# Side-chain replacements in a minibinder against a bacterial nuclear transport factor 2 family protein

The target is a bacterial protein of the nuclear transport factor 2 family.

Target sequence: MQDAIAELEERLRQAMLASDVAALDELIADDLVFTLPTGALANKQMDLDAHRSGSEKLTAVKFLERQVQIYDKVAIVTVKTELAGTYEGENLTGTYRYTRVWAQPQGRWQIVAGHVSRVL

Starting binder sequence: GTEEKKRKVLEAVRKADEALKGLGVSEEEMRIVQEFFRAIRTNIKNMTKAELKMFIRAKQYEFEDSDVLSPEVKEFMDKLFEEMFEILSQ

Backbone model:
């Protein structure tokens, strides 16, 4: 299970970097709830649209200090992430920490929740 | 710069708040929209432009999915969202 989540996390990293909407669509649950650094909630449609349109464009995604904890059919991932890129033309470059919750709402591992904060 | 753009966003919000009162919106619609206006006014000085754009975009998606907001209010807010993005992207 930890190896499966690590592989999915690498697929996610590559999909983010490539803005691979088809891969993101597979990896993200339809009812995703994601908490942005401002505390605002984003959904799957907003995330896919950002990649599809180029509104979010990442030029580097590097995972550091990844930890995976398995609770039956739920996995909690925390990962320090170095990002480079832009959002709506604004510089996003910096260090962040994601918490992602993986579960199996359709019988396969998908991200059902997450939160990202800036690491100072 | 960024401070001038933030001041323009605040002016757009102020004008929209005045215009909203003329739309005949429900009490619940008024609370939802004015809560967004209050959040902008209270927090804009402490936001980066990236954070502000993310916050506004998330609210745009939230309002589009709302079962409470009438089509008229959604259209009113869509024009405001577009104006704010245009200001911030200058």
């Amino acid at each position: 299970m930890q190896d499966a989540i690590a592989e999915l996390e690498e697929r996610l990293r590559q999909a983010m970097l490539a803005s691979d909407v088809a891969a993101l669509d597979e990896l993200i649950a339809d009812d995703l709830v994601f908490t942005l650094p401002t505390g605002a909630l984003a959904n799957k449609q907003m995330d896919l649209d950002a990649h599809r349109s180029g509104s979010e464009k990442l030029t580097a995604v590097k995972f550091l200090e990844r930890q995976v904890q398995i609770y039956d059919k739920v996995a909690i991932v925390t990962v320090k992430t170095e990002l480079a890129g832009t959002y709506e033309g604004e510089n996003l470059t910096g260090t962040y920490r994601y918490t992602r919750v993986w579960a199996q709402p359709q019988g396969r591992w998908q991200i059902v929740a997450g939160h990202v904060s800036r690491v100072l | 710069g960024t401070e001038e753009k933030k001041r323009k966003v605040l002016e757009a919000v102020r004008k929209a708040d005045e215009a909203l009162k003329g739309l005949g919106v429900s009490e619940e619609e008024m609370r939802i929209v004015q809560e967004f206006f209050r959040a902008i006014r209270t927090n804009i000085k402490n936001m980066t432009k990236a954070e502000l754009k993310m916050f506004i975009r998330a609210k745009q998606y939230e309002f589009e999915d709302s079962d409470v907001l009438s089509p008229e209010v959604k259209e009113f807010m869509d024009k405001l969202f577009e104006e704010m993005f245009e200001i911030l992207s200058q």

Every structure and binding outcome described here is a computational prediction, not a measurement.

## 1. Positions 49 and 80

The first mutant has leucine in place of the binder's Lys49 and valine in place of Leu80. Lys49, in helix 3, forms a salt bridge with the target's Glu90, while Leu80, in helix 4, makes no lasting contact with the target.

Predicted affinity is essentially unchanged, and the starting design remains the parent sequence. Leu49 still lies against Glu90 but cannot pair with its charge, which suggests that this salt bridge is dispensable.

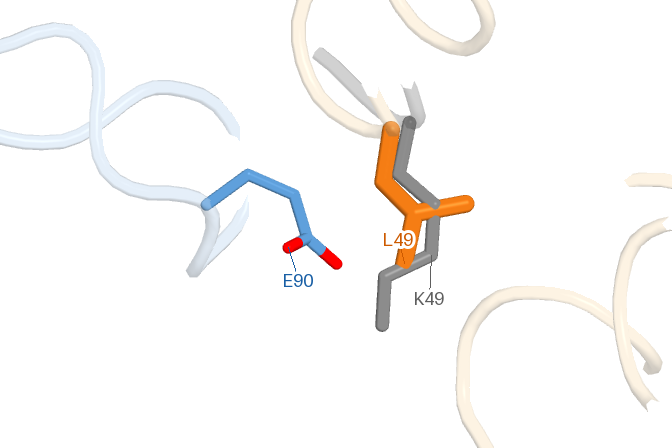
Leucine in place of Lys49 beside Glu90, with the old side chain gray, the new one orange and target residues blue. Only one of the repeated predictions is pictured each time, with dashes for its possible hydrogen bonds; the description keeps to bonds found in a majority of the models.

## 2. Position 59

Tyrosine goes in place of Lys59, a helix 3 residue with no consistent target contact.

The mutant is predicted to bind better and becomes the parent sequence. Tyr59 only grazes the target's Ala40. Elsewhere, the binder's Glu51 gains contact with the target's Arg118, while Met54 loses the target's Leu92. The benefit may therefore come from a small adjustment in how the helix sits.

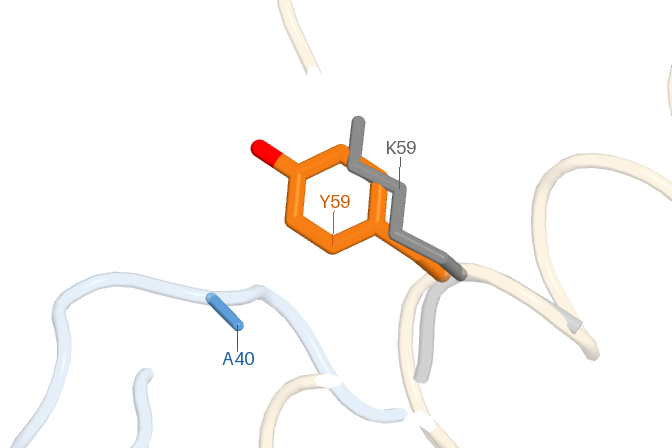
Tyrosine in place of Lys59, near the target's Ala40.

## 3. Position 50

Leucine is tried in place of Ala50, which rests against the target's Glu90 from helix 3.

Computed binding stays about level, so the replacement is not kept. Leu50 also reaches the target's Tyr87 and Leu92, suitable partners for a hydrophobic side chain. However, the binder's Glu51 loses its salt bridge to the target's Arg118, and Met47 leaves the target's Thr38. Gains and losses may cancel.

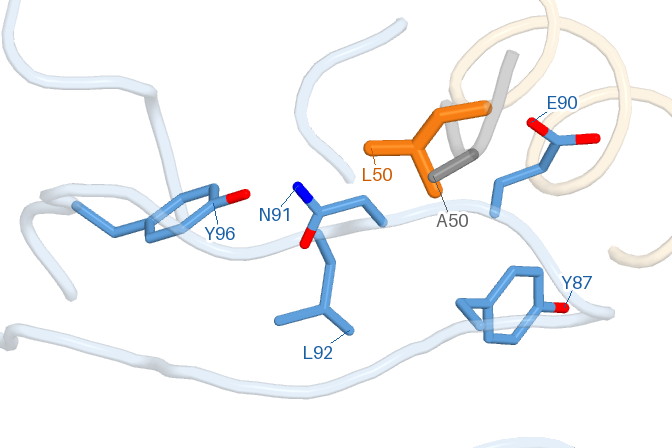
Leucine in place of Ala50, with the target's Tyr87, Glu90 and Leu92.

## 4. Positions 55 and 58

This mutant has methionine in place of Phe55 and leucine in place of Ala58, both in helix 3. Phe55 covers the target's Thr38 and Ala40, and Ala58 touches its Met46.

Predicted affinity decreases sharply, and the parent sequence stands. Leu58 reaches the target's Leu36, Ala40, Ala42 and Met46, but Met55 has no stable partner. The binder's Arg57 also loses the target's Met46, and Tyr61 loses its Gln45. Removing the ring, wedging the helix outward with a larger residue, or both could be responsible.

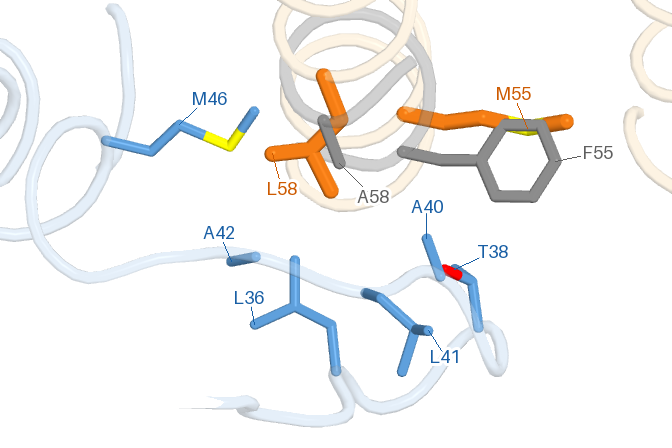
Methionine in place of Phe55 and leucine in place of Ala58, with the target's Thr38, Ala40 and Met46.

## 5. Positions 51 and 53

Glycine goes in place of Glu51 and valine in place of Lys53, both in helix 3. Glu51 touches the target's Thr38 and pairs with its Arg118. Lys53 lies along the target's Tyr87, hydrogen bonds to the Glu88 backbone and forms a salt bridge with Glu90.

The mutant is expected to be a far weaker binder and is dropped. No reliable binding arrangement emerges. Two charged anchors disappear together, and both new residues favor helices less, so the cause cannot be narrowed down.

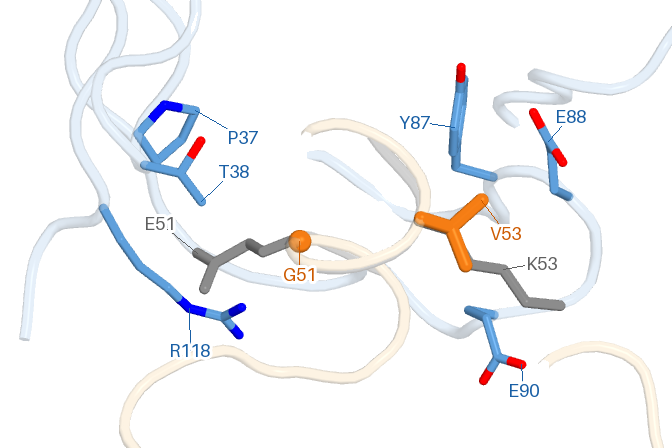
Glycine in place of Glu51 and valine in place of Lys53, with the target's Glu88, Glu90 and Arg118.

## 6. Position 88

The binder receives tyrosine in place of Leu88, a helix 4 residue that just brushes the target's Glu90.

Computed binding goes down, and leucine stays. The tyrosine makes the same marginal contact, while the binder's Lys49 loses its salt bridge to Glu90. Since the first mutant gives up that bridge at no evident cost, the contacts do not explain this decline.

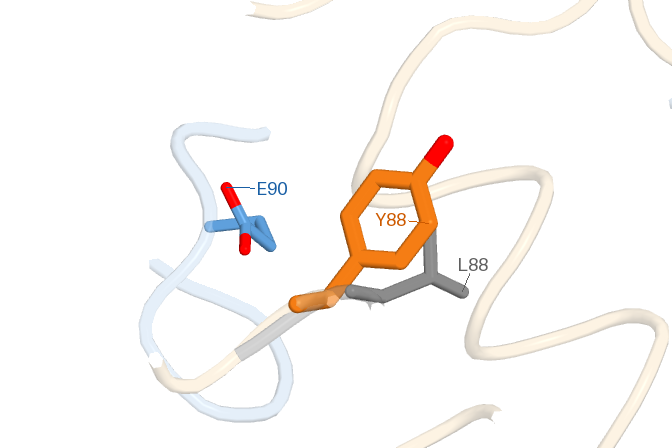
Tyrosine in place of the binder's Leu88, near the target's Glu90.

## 7. Positions 55 and 58

Methionine in place of Phe55 is now paired with phenylalanine in place of Ala58. The original residues contact the target's Thr38 and Ala40, and its Met46, respectively.

This mutant is predicted to bind much worse and is set aside. Phe58 meets the target's Ala40, Leu41 and Met46, while Met55 only skims Ala40. The binder's Arg57 loses Met46, and Tyr61 loses its packing against the target's Asp49. Bulk at 58 again coincides with lost contacts nearby, although the shared methionine could also account for the outcome.

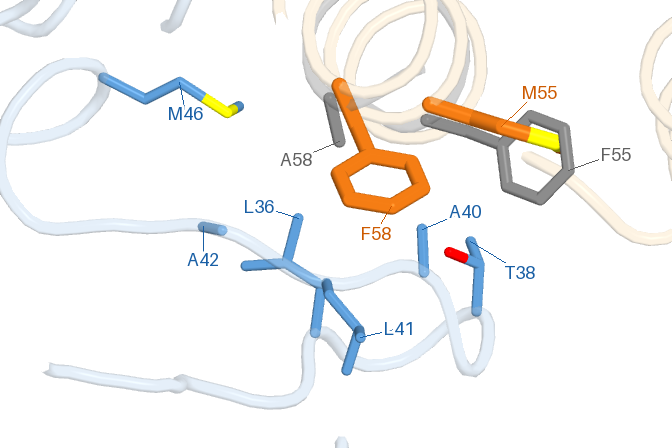
Methionine in place of Phe55 and phenylalanine in place of Ala58, with the target's Ala40, Leu41 and Met46.

## 8. Positions 49, 51 and 89

The replacements are leucine in place of Lys49, aspartate in place of Glu51 and histidine in place of Ser89. Lys49 and Glu51 form salt bridges with the target's Glu90 and Arg118, respectively. Ser89, at the end of helix 4, has no regular target partner.

Predicted affinity increases, and all three enter the parent sequence. Leu49 stays against Glu90, the shorter Asp51 keeps the Arg118 bridge and a contact with the target's Thr38, and His89 adds a hydrogen bond to the target's Glu88. That bond or the shorter acid may help, but neither is tested alone.

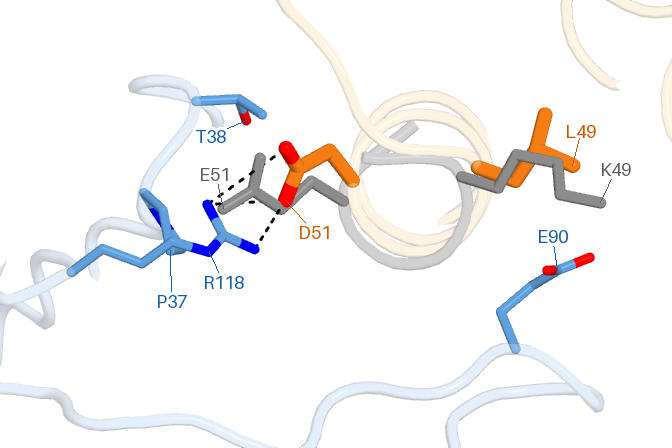
Leucine in place of Lys49 and aspartate in place of Glu51, with the target's Thr38, Glu90 and Arg118.

## 9. Positions 48, 57 and 61

This mutant has tyrosine in place of Thr48, glycine in place of Arg57 and arginine in place of Tyr61. Thr48, in a loop, lightly touches the target's Arg118. In helix 3, Arg57 lies against the target's Met46 and pairs with its Glu88, while Tyr61 covers the target's Gln45, Met46 and Asp49, hydrogen bonding to the last.

Computed binding goes down steeply, and none is retained. The binder cannot be placed with confidence, plausibly because both large side chains around Met46 are replaced at once.

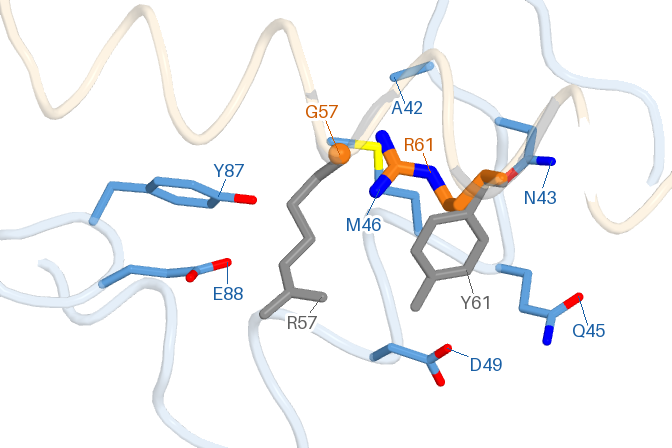
Glycine in place of Arg57 and arginine in place of Tyr61, overlaid on the parent's pose near the target's Met46, Asp49 and Glu88.

## 10. Position 85

Leucine goes in place of Phe85, a helix 4 residue in slight contact with the target's Glu88.

Predicted affinity hardly moves, and the parent sequence is kept. Leucine makes the same glancing contact, so an aromatic ring appears unnecessary here.

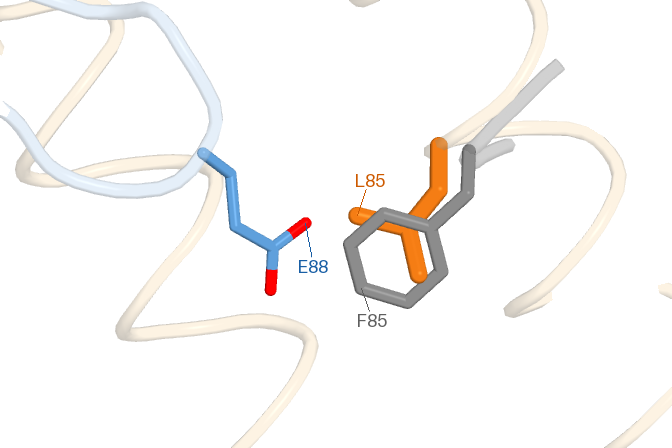
Leucine in place of Phe85, near the target's Glu88.

## 11. Positions 51, 54 and 55

Helix 3 receives tyrosine in place of Asp51, phenylalanine in place of Met54 and serine in place of Phe55. Asp51 pairs with the target's Arg118, Met54 touches its Leu36, Tyr87 and Leu92, and Phe55 covers its Thr38 and Ala40.

The mutant is far inferior by the score and is discarded. Tyr51 moves to the target's Pro37, Tyr96 and Val116, Phe54 loses Leu92, and Ser55 hydrogen bonds to Thr38 but leaves Ala40. The new contacts apparently cannot make up for the lost salt bridge and nonpolar packing.

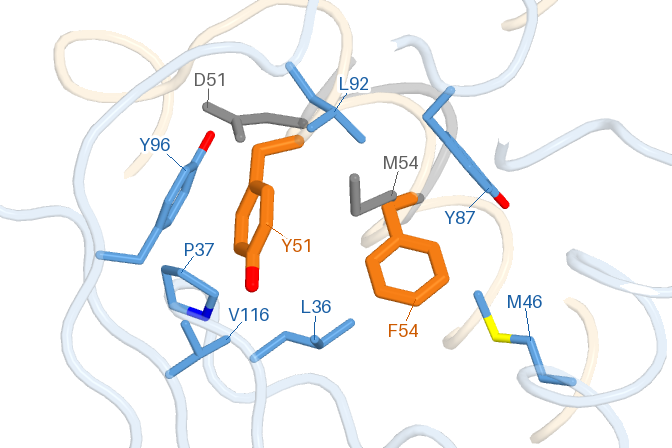
Tyrosine in place of Asp51 and phenylalanine in place of Met54, with the target's Leu36, Pro37, Tyr87 and Tyr96.

## 12. Position 51

The sole replacement is glutamine in place of Asp51, which touches the target's Thr38 and forms the salt bridge with its Arg118.

The mutant is predicted to bind worse, so aspartate remains. Gln51 keeps the Thr38 contact but loses the bridge. Glutamate, which is about the size of glutamine, can form that bridge, so the missing negative charge is the likely cause.

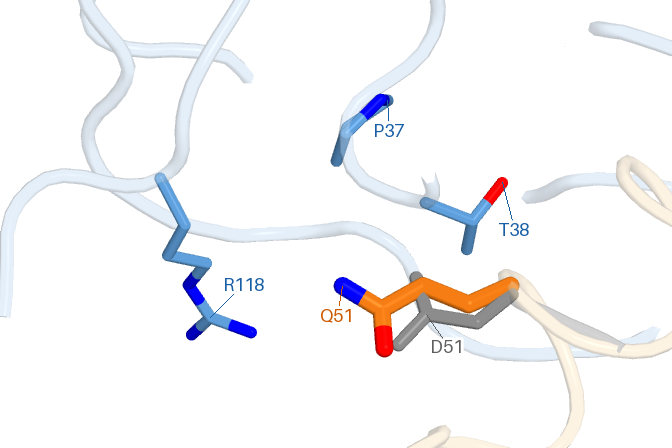
Glutamine in place of Asp51, with the target's Thr38 and Arg118.

## 13. Positions 50 and 83

Leucine in place of Ala50 is combined with lysine in place of Glu83. Ala50 now lightly touches the target's Tyr87, Glu90 and Asn91, while Glu83, in helix 4, has no persistent target contact.

This mutant is expected to be a stronger binder and becomes the parent sequence. Leu50 fits against the target's Tyr87, Glu90 and Leu92. The binder's Met47 again leaves the target's Thr38, but unlike in mutant 3, the bridge to its Arg118 survives, which may let the extra packing pay off. Lys83 makes no steady contact, yet its charge could suit the target's acidic loop, so the credit cannot be assigned.

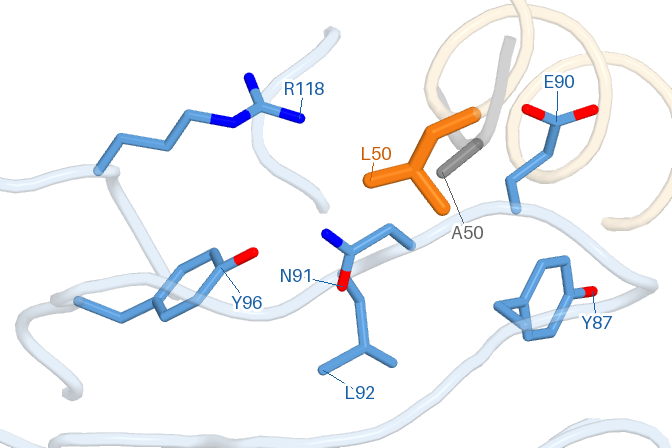
Leucine in place of Ala50, with the target's Tyr87, Glu90, Leu92 and Arg118.

## 14. Positions 53, 58 and 89

The binder takes alanine in place of Lys53, leucine in place of Ala58 and phenylalanine in place of His89. Lys53 holds the target's Tyr87, Glu88 and Glu90, Ala58 touches its Met46, and His89 hydrogen bonds to Glu88.

Predicted affinity decreases greatly, leaving the parent sequence unchanged. The model finds no dependable complex. Lost polar bonds to the acidic loop and crowding at 58 may both contribute.

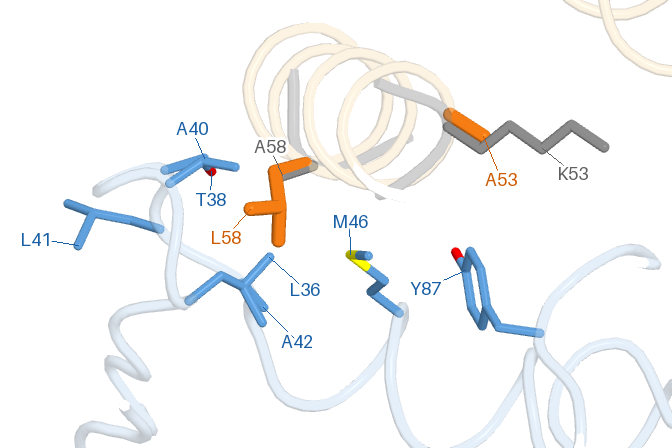
Alanine in place of Lys53 and leucine in place of Ala58, superposed on the parent's pose near the target's Met46 and Tyr87.

## 15. Positions 53, 58 and 65

Helix 3 now has isoleucine in place of Lys53, valine in place of Ala58 and asparagine in place of Asp65. Lys53 bonds to the target's Glu88 and Glu90, Ala58 meets its Met46, and Asp65 grazes its Asn43.

Computed binding goes down, and the mutant is not kept. Ile53 touches the target's Tyr87 and Glu88 without lysine's polar bonds. Val58 adds the target's Ala40 and Leu41, and Asn65 hydrogen bonds to its Gln45. Meanwhile the binder's Phe55 loses Ala40 and Arg57 loses Met46, hinting that even valine crowds its neighbors.

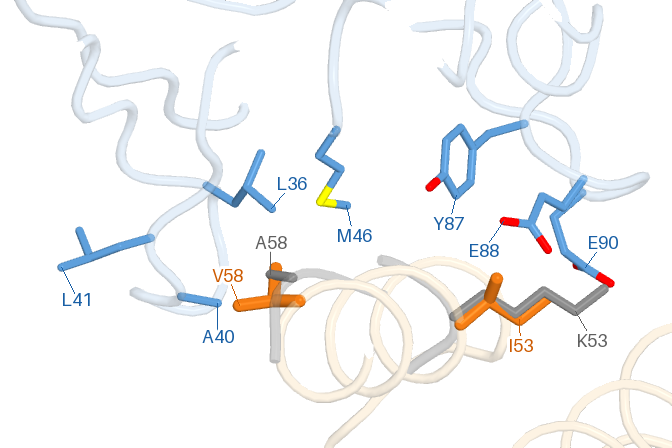
Isoleucine in place of Lys53 and valine in place of Ala58, with the target's Ala40, Met46, Tyr87 and Glu90.

## 16. Positions 50, 57 and 61

Histidine goes in place of Leu50, and valine in place of both Arg57 and Tyr61. Leu50 lies against the target's Tyr87, Glu90 and Leu92. Arg57 and Tyr61 flank its Met46 and bond to its Glu88 and Asp49, respectively.

A much weaker binder is expected, and the parent sequence stands. The prediction settles on no trustworthy placement. Valine can supply neither the reach nor the polar groups of the residues it replaces, though His50 may share the blame.

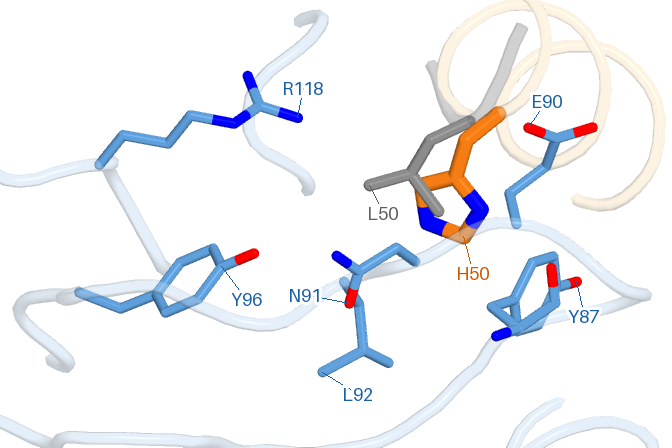
Histidine in place of Leu50, laid onto the parent's pose beside the target's Tyr87, Glu90 and Leu92.

## 17. Positions 58, 61 and 85

This mutant has glycine in place of Ala58, arginine in place of Tyr61 and tryptophan in place of Phe85. Ala58 and Tyr61 both touch the target's Met46, Tyr61 also engages its Gln45 and Asp49, and Phe85 brushes its Glu88.

It is predicted to bind far worse and is dropped. Gly58 loses Met46, and Arg61 touches the target's Asn43 and Met46 but forms no bond to Asp49, despite its complementary charge. Trp85 settles against Glu88, while the binder's Phe55 loses the target's Ala40. Poorer packing around Met46, or a helix loosened by glycine, could explain the drop.

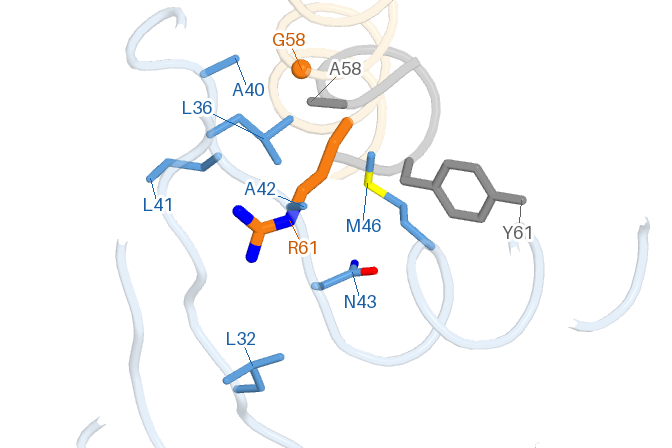
Glycine in place of Ala58 and arginine in place of Tyr61, with the target's Ala40, Asn43 and Met46.

## 18. Position 57

Glutamine is tried in place of Arg57, which lies against the target's Met46 and forms a salt bridge with its Glu88.

Predicted affinity decreases, so arginine is retained. Gln57 keeps the Met46 contact and hydrogen bonds to the target's Tyr87, but no longer meets Glu88. A neutral hydrogen bond seems an inadequate substitute for the charge pair.

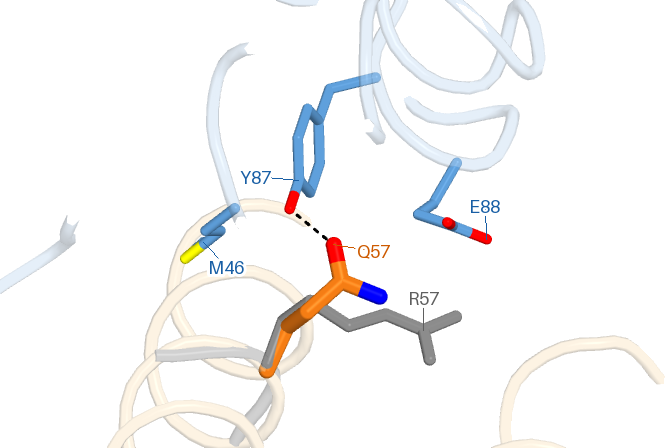
Glutamine in place of Arg57, with the target's Met46, Tyr87 and Glu88.

## 19. Positions 49, 53 and 58

Arginine goes in place of both Leu49 and Lys53, and tyrosine in place of Ala58. Leu49 touches the target's Glu90, Lys53 bonds to its Glu88 and Glu90, and Ala58 sits against its Met46.

Computed binding goes down heavily, and the mutant is not adopted. No convincing bound structure results. The arginines suit the acidic loop in charge, so the bulk of Tyr58 is a reasonable suspect, but it is not isolated.

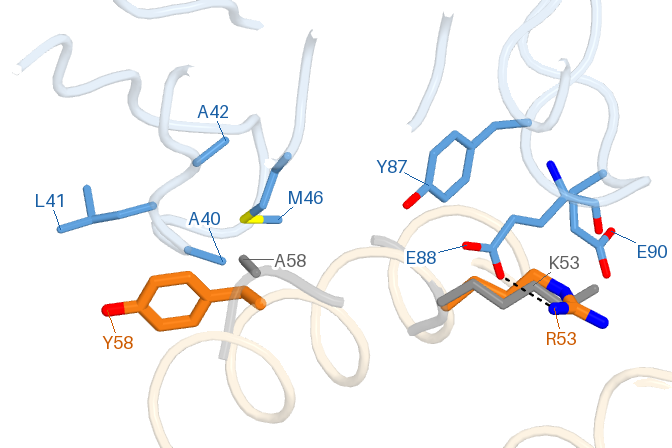
Arginine in place of Lys53 and tyrosine in place of Ala58, overlaid on the parent's pose near the target's Met46, Glu88 and Glu90.

## The resulting design

The best design is mutant 13, which carries Leu49, Leu50, Asp51, Tyr59, Lys83 and His89. It is predicted to bind far better than the starting design, with a confidently modelled interface.

Final binder sequence: GTEEKKRKVLEAVRKADEALKGLGVSEEEMRIVQEFFRAIRTNIKNMTLLDLKMFIRAYQYEFEDSDVLSPEVKEFMDKLFEKMFEILHQ

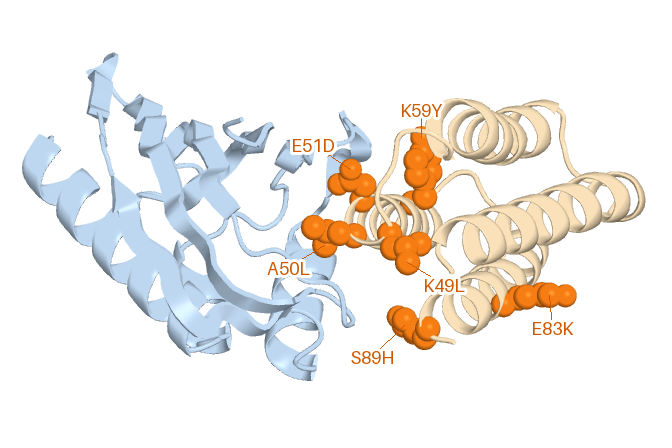
The final complex, with the target pale blue, the binder pale orange and side chains that differ from the start as orange spheres.

## What this target wants from a binder

The predictions favor an interface carried by helix 3, with complementary charges on either side. Single replacements support an acid at binder position 51, facing the target's Arg118, and arginine at 57, facing its Glu88. Glutamine at either lowers predicted affinity. Lys53 also appears well suited to the target's Glu88 and Glu90 loop, although it is only ever changed alongside other residues.

The favored nonpolar contacts place the binder's Leu50 and Met54 against the target's Tyr87, and Phe55 over its Thr38 and Ala40. Around the target's Met46, the predictions favor a small alanine at 58 and tyrosine at 61, whose hydroxyl can bond to the target's Asp49. The evidence for these choices comes mostly from combined replacements. At the margins, tyrosine at 59 improves computed binding, histidine at 89 offers a hydrogen bond to the target's Glu88, and positions 49 and 85 accept leucine.

The changes to avoid, on these predictions, are neutralizing the charges at 51, 53 and 57, removing the rings at 55 and 61, putting tyrosine at binder position 88, and using glycine or anything larger than alanine at 58. Extra contacts at one position are no sign of progress when its neighbors lose theirs.